Tuning a helical minibinder against a Bacillaceae phospholipase

Target phospholipase, possibly one domain of the full protein: MPRKRKDRRIRRPGFCVFPGYRYCGPGCSGPGEPINAVDAACRAHDECYRIKKDYCACDRAFLKRLKKLQTPETQEGRHAHTLYQYMKVQKTFTCF

Starting binder: NFRKLLWKLIKYEFLAQIAYQELQEYQQERRRRRRGEGSEEIEEQIEQAEENLRVSMREFMRLARLMSGRQLEFAARLFEKLMNQ

Predicted structure:
């Protein structure tokens, strides 16, 4: 049986942080089309992390996108706000 | 490698908080809904949020066991500071 991964390297839980989303969260990588603009921003951020190895730049770009999507009026907008707060913290660790 | 461990611990603390907030929102939505309005969908959303909370708290505790009391105090103060910015 071909096994592809080492257990120790994949100890983090894989889950999408918001029910129904496809790209937001550790190990949250589809499949399918993003369900909304916030999910699309998450997919772009996932791709950025995969390609560039400049995590600081990826986080800054993600924050810029999320900032424009925030609104208290919709669930999507509230999700954007939550991710924005979370990513501000993550940027602190990736940009230092 | 305290900086890396600290980052991971803080990350799972945030993920747990997000899961808790989602869980409360869906539970509140369930209380508002009339009988028959997408009840299976909301129950599935609640189950996902509960799983997210359980998993993130498990990882938080696993990482916390690798830290000293002083390191945990520092992490708690940092998390509180970051939540208030």
């Amino acid at each position: 049986m071909p096994r592809k991964r080492k257990d120790r390297r994949i100890r983090r839980p894989g889950f999408c942080v918001f029910p129904g989303y496809r790209y937001c969260g550790p190990g949250c990588s589809g499949p399918g089309e993003p369900i909304n603009a916030v999910d699309a921003a998450c997919r772009a951020h996932d791709e950025c992390y995969r390609i560039k190895k400049d995590y600081c730049a990826c986080d800054r770009a993600f924050l810029k996108r999320l900032k424009k999507l925030q609104t208290p009026e919709t669930q999507e907008g509230r999700h954007a706000h939550t991710l924005y707060q979370y990513m501000k913290v993550q940027k602190t660790f990736t940009c230092f | 490698n305290f900086r890396k461990l600290l980052w991971k611990l803080i990350k799972y603390e945030f993920l747990a908080q997000i899961a808790y907030q989602e869980l409360q929102e869906y539970q509140q939505e369930r209380r508002r809904r009339r009988r028959g309005e997408g009840s299976e969908e909301i129950e599935e959303q609640i189950e996902q949020a509960e799983e997210n909370l359980r998993v993130s708290m498990r990882e938080f505790m696993r990482l916390a066991r690798l830290m000293s009391g002083r390191q945990l105090e520092f992490a708690a103060r940092l998390f509180e500071k970051l939540m208030n910015q």

The site had a helical part, including target Y86, V89, Q90 and F93, and a loop part, including target F15 through P19 and P26. The first helix of the 85-residue binder touched both, its second lay against the loops, and its third reached target V89.

All structures and binding effects here were computed, and none was measured in a lab. Each trial altered the baseline, meaning the best design up to that point.

Trial 1. Q45->N, in the second helix, improved predicted binding. Both amides rested against target P19, so the contacts alone did not explain the gain, though the shorter side chain may have fitted beside the proline more easily. The change was kept.

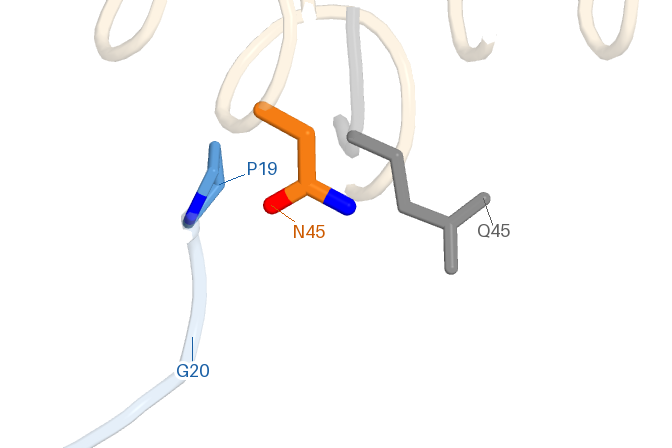
Q45->N near target P19 and G20, with the old side chain in gray, the new one in orange and target residues in blue. In every panel, a dashed line is a polar contact in that particular model; only those that persist from model to model count as bonds in the text.

Trial 2. With E25->K, in the first helix, the design was predicted to bind far more weakly. A salt bridge to target R78 gave way to a hydrogen bond with target Q75, while binder Y26 lost its own bond to Q75. Placing a positive charge near the arginine was a likely cost. The baseline stood.

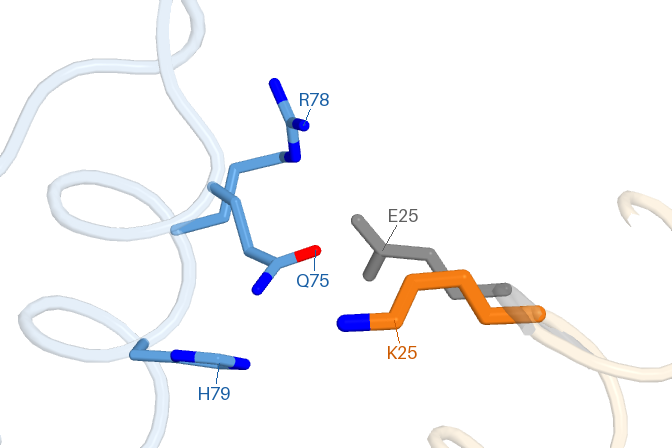
E25->K beside target Q75, R78 and H79.

Trial 3. R3->E, at the start of the first helix, was inferior by the score and was dropped. The arginine had lain against target F93, whereas glutamate found no lasting contact. Arginine's length and positive charge probably suited that aromatic ring better.

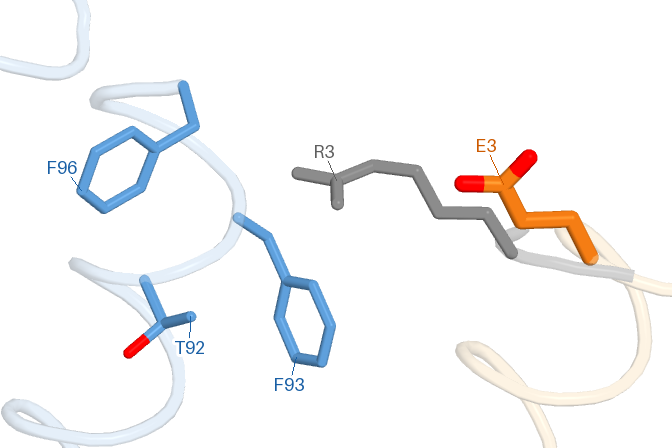
R3->E with target T92, F93 and F96.

Trial 4. After F14->Q, in the first helix, the modelled interface improved. Glutamine touched target Y86 and V89, as the ring had, and contacts appeared between binder W7 and target T94, binder I10 and target F93, and binder L15 and target P26. A slimmer side chain may have let the helix settle closer. This became the baseline.

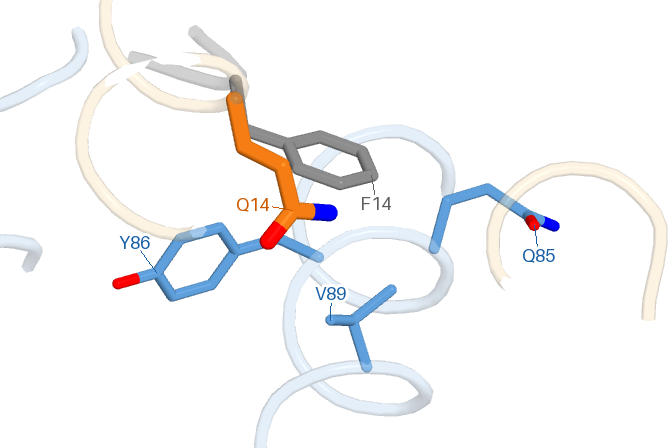
F14->Q next to target Q85, Y86 and V89.

Trial 5. Q14->I was expected to give a much weaker binder. Isoleucine still met target Y86 and V89, and binder Q17 and M83 gained contacts there, but binder W7 left target T94 and binder L15 left Y86. The branched, nonpolar side chain may have shifted how the helix sat. Q14 stayed.

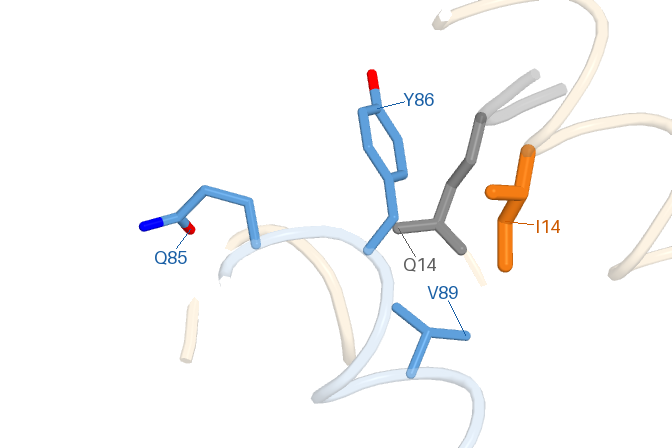
Q14->I next to target Q85, Y86 and V89.

Trial 6. N52->Q, in the second helix, sharply reduced predicted binding and was discarded. Either amide touched target F15 and hydrogen-bonded to the backbone of target C16, so the contacts left the drop unexplained. Perhaps the longer side chain could make that bond only under strain.

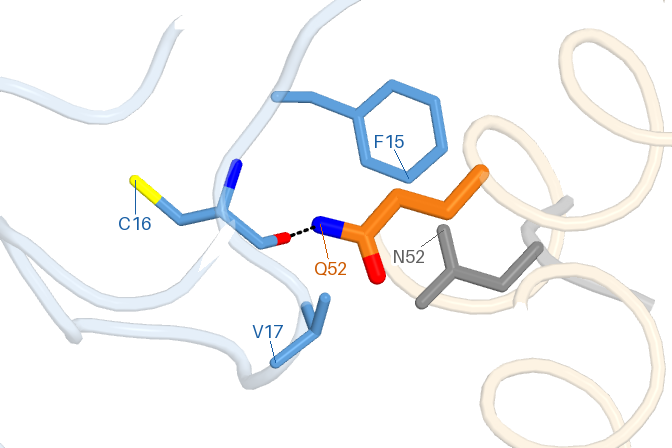
N52->Q alongside target F15, C16 and V17.

Trial 7. The modelled interface deteriorated badly with L82->V, in the third helix. Leucine had reached target V89 and T92, while valine reached only V89, although binder K11 gained a contact with target P26. Valine was probably too short here, and it is also less at home in helices. Leucine was retained.

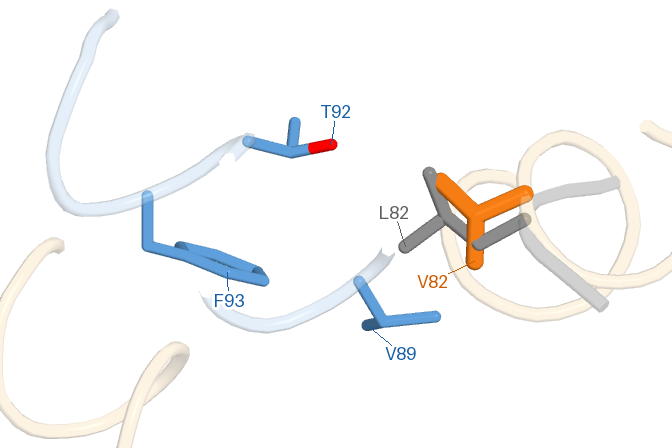
L82->V facing target V89, T92 and F93.

Trial 8. R3->F and Q14->L, made together, were predicted to weaken binding. Binder F3 lay against target F93 and F96 but could not replace the arginine's hydrogen bonds to their backbone. Binder L14 kept the contacts with target Y86 and V89, while binder W7 lost target T94. Either change could have been responsible, and neither was kept.

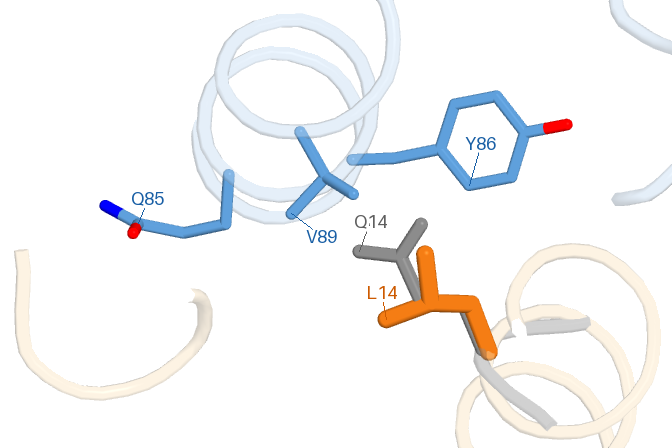
Q14->L with target Q85, Y86 and V89.

Trial 9. I18->T, in the first helix, was far inferior by the score. Isoleucine had nestled against target T82 and Y86, but the variant could not be placed reliably on the target, so its contacts were unknown. A smaller, more polar residue plausibly gave up important hydrophobic packing. The baseline held.

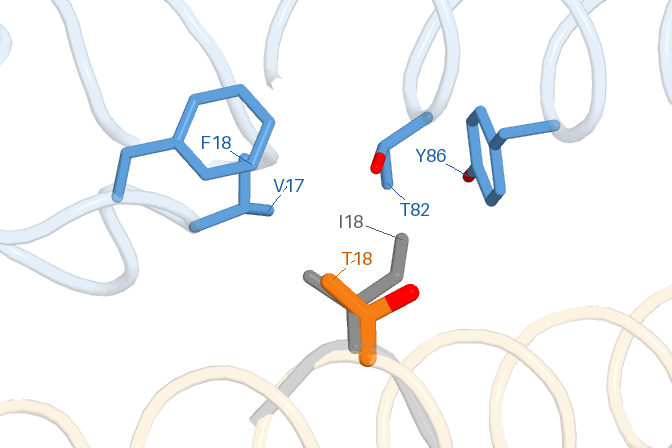
I18->T laid onto the earlier design's pose, with target V17, F18, T82 and Y86.

Trial 10. Combining K8->E in the first helix with V55->I in the second gave a design predicted to bind more tightly. Binder position 8 had no persistent target contact in either form. At binder position 55, valine had only grazed target F15, whereas isoleucine sat against the ring. That offered a possible explanation, but the two changes were never tested apart. Both were carried forward.

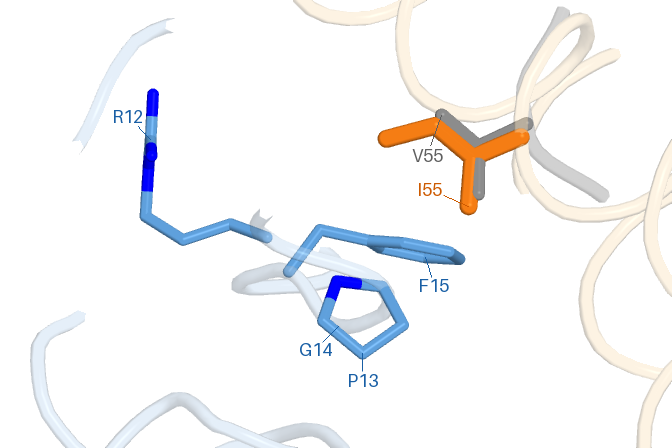
V55->I near target R12, P13, G14 and F15.

Trial 11. Predicted binding fell with Q48->E, in the second helix. The residue still touched target P19, but its backbone hydrogen bond moved from target C16 to G20. Glutamate lacks glutamine's donor group, which may have mattered more than the new contacts of binder I18 with target F18 and binder E22 with P19. Glutamine remained.

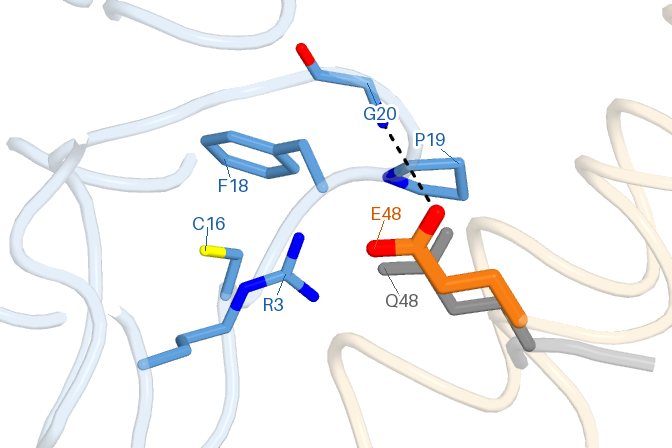
Q48->E among target C16, F18, P19 and G20.

Trial 12. E25->L was superior by the score and became the baseline. By then the glutamate only brushed target Q75 and R78, and leucine made no consistent contact. Binder W7 gained target Y55, while binder E22 lost a hydrogen bond to target H79 and binder Q48 lost touch with target P19. These shifts gave no clear explanation. Leucine may have supported the helix without bringing lysine's positive charge near R78.

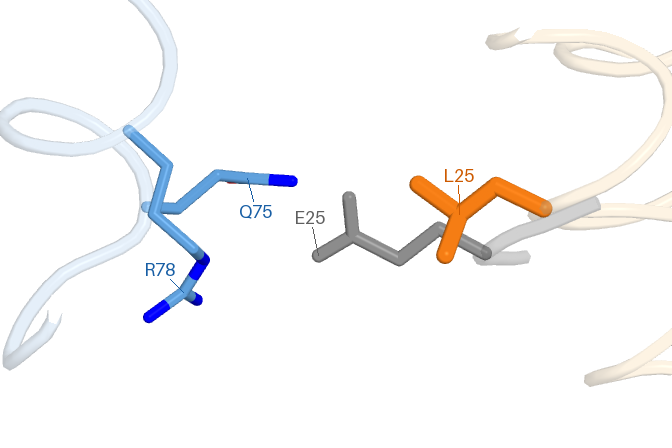
E25->L beside target Q75 and R78.

Trial 13. The pair R3->K and Q14->F was expected to make a far weaker binder. Lysine hardly reached target F96 and lacked the arginine's backbone bonds. Phenylalanine still touched target Y86 and V89 but lost the hydrogen bonds that binder Q14 had been making to target Q90 and the Y86 backbone. Binder W7 also lost target Y55, Q90 and T94, although binder I18 and E22 gained contacts. The phenylalanine's part was consistent with trial 4, but the lysine's share could not be separated. Both were dropped.

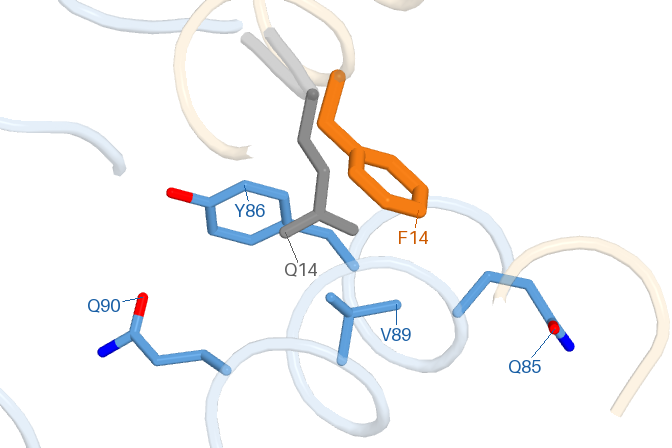
Q14->F with target Q85, Y86, V89 and Q90.

Trial 14. E22->L, in the first helix, greatly reduced predicted binding. Glutamate had rested against target F18, and the leucine variant yielded no trustworthy bound arrangement to compare. Glutamate's hydrogen bond to target H79 in some other designs suggested that this spot favored a polar tip. E22 stayed.

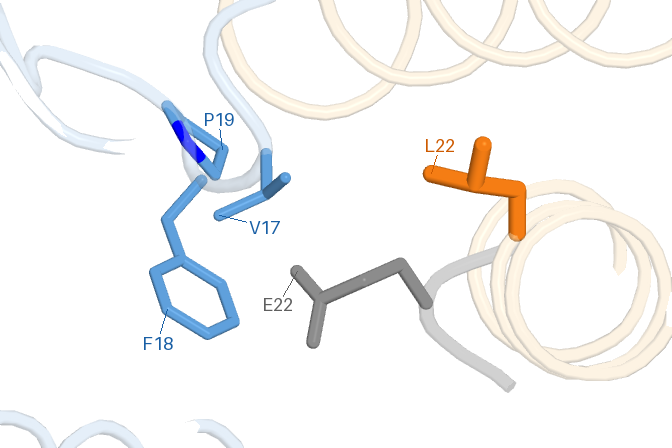
E22->L laid onto the earlier design's pose, with target V17, F18 and P19.

Trial 15. I10->V, in the first helix, left predicted binding essentially unchanged. Both side chains touched target F93, so isoleucine's extra methyl group apparently added little. The baseline kept I10.

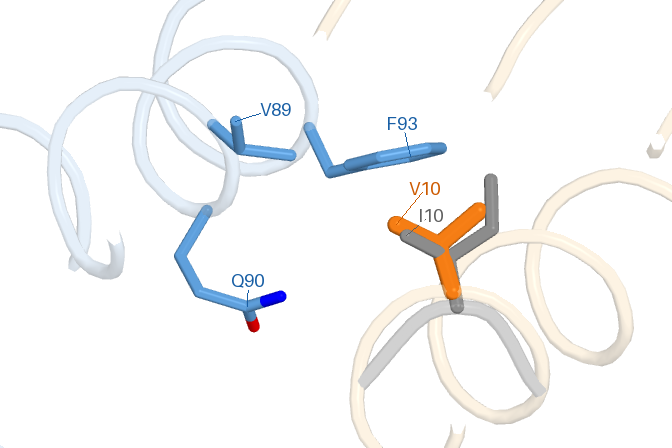
I10->V close to target V89, Q90 and F93.

Trial 16. With N52->Y, the modelled interface deteriorated, though less than with glutamine. The ring spread over target F15, C16 and V17, and binder E22, Y26 and Q48 gained contacts. However, binder positions 48 and 52 both lost their hydrogen bonds to the C16 backbone. With trial 6, this suggested that the loop favored an amide of asparagine's length, and N52 remained.

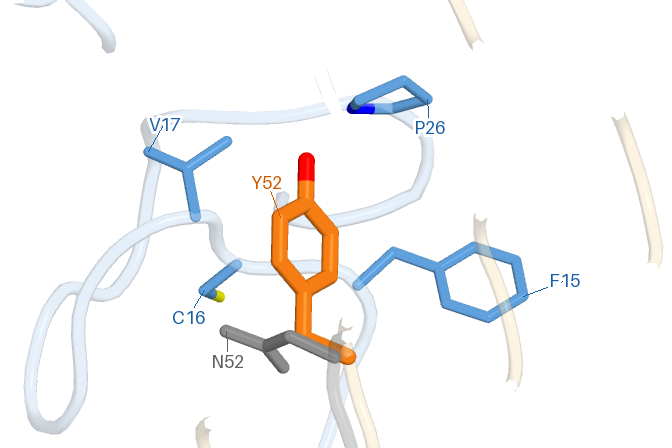
N52->Y alongside target F15, C16, V17 and P26.

Trial 17. E51->K, in the second helix, made no real difference to predicted binding. Neither residue engaged the target steadily, which probably explained the tolerance for a reversed charge. Binder W7 lost its contact with target Y55 at no evident cost. The change was not adopted.

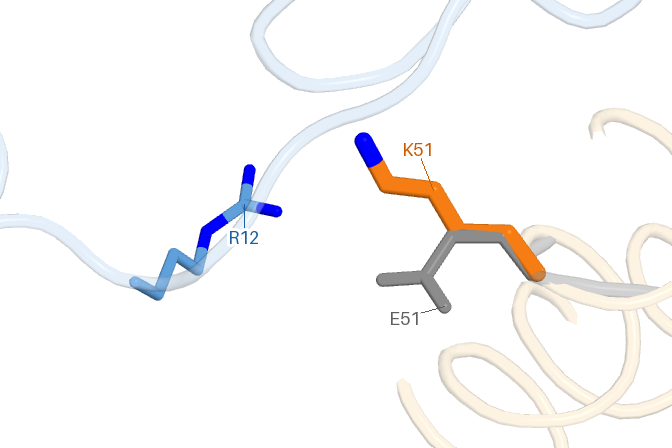
E51->K with target R12.

The best design overall came from trial 12 and carried K8->E, F14->Q, E25->L, Q45->N and V55->I. It was predicted to bind far more tightly than the starting design, with a confidently modelled interface.

Final binder: NFRKLLWELIKYEQLAQIAYQELQLYQQERRRRRRGEGSEEIEENIEQAEENLRISMREFMRLARLMSGRQLEFAARLFEKLMNQ

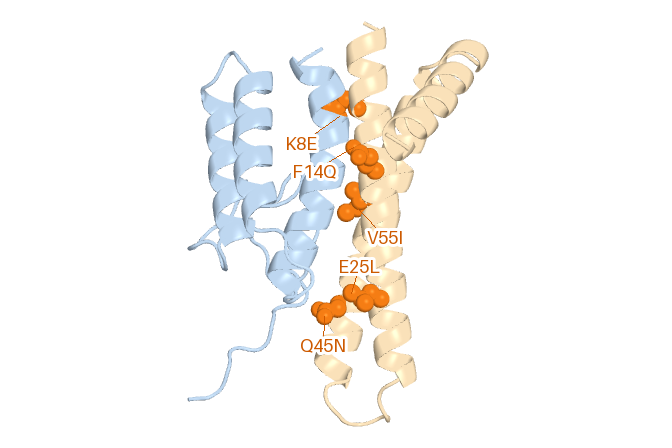
The whole final complex, with the target in pale blue, the binder in pale orange and side chains that differ from the start as orange spheres.

On the target's helical surface, the predictions favored hydrophobic cover combined with well-placed hydrogen bonds. Binder L6, W7, I10, L78 and L82 surrounded target F93, with valine tolerated at position 10 but not at 82. Binder I18 supplied nonpolar bulk against target T82 and Y86. Arginine was preferred at binder position 3, where it bonded to the backbone of target F93 and F96, and glutamine at 14, where it bonded to target Q90 and the Y86 backbone.

At the loops, the predictions favored binder amides: N52 and Q48 for the backbone of target C16, and N45 beside target P19. Binder L15 and I55 covered target F15, though I55 was tested only alongside E8. Glutamate was preferred to leucine at binder position 22, against target F18, while leucine did well at 25 with no direct contact.

The predictions argued against lysine at binder position 25 near target R78, glutamate at 3 or 48, smaller residues at 18 or 82, longer ones at 52, and hydrophobic replacements at 14 or 22.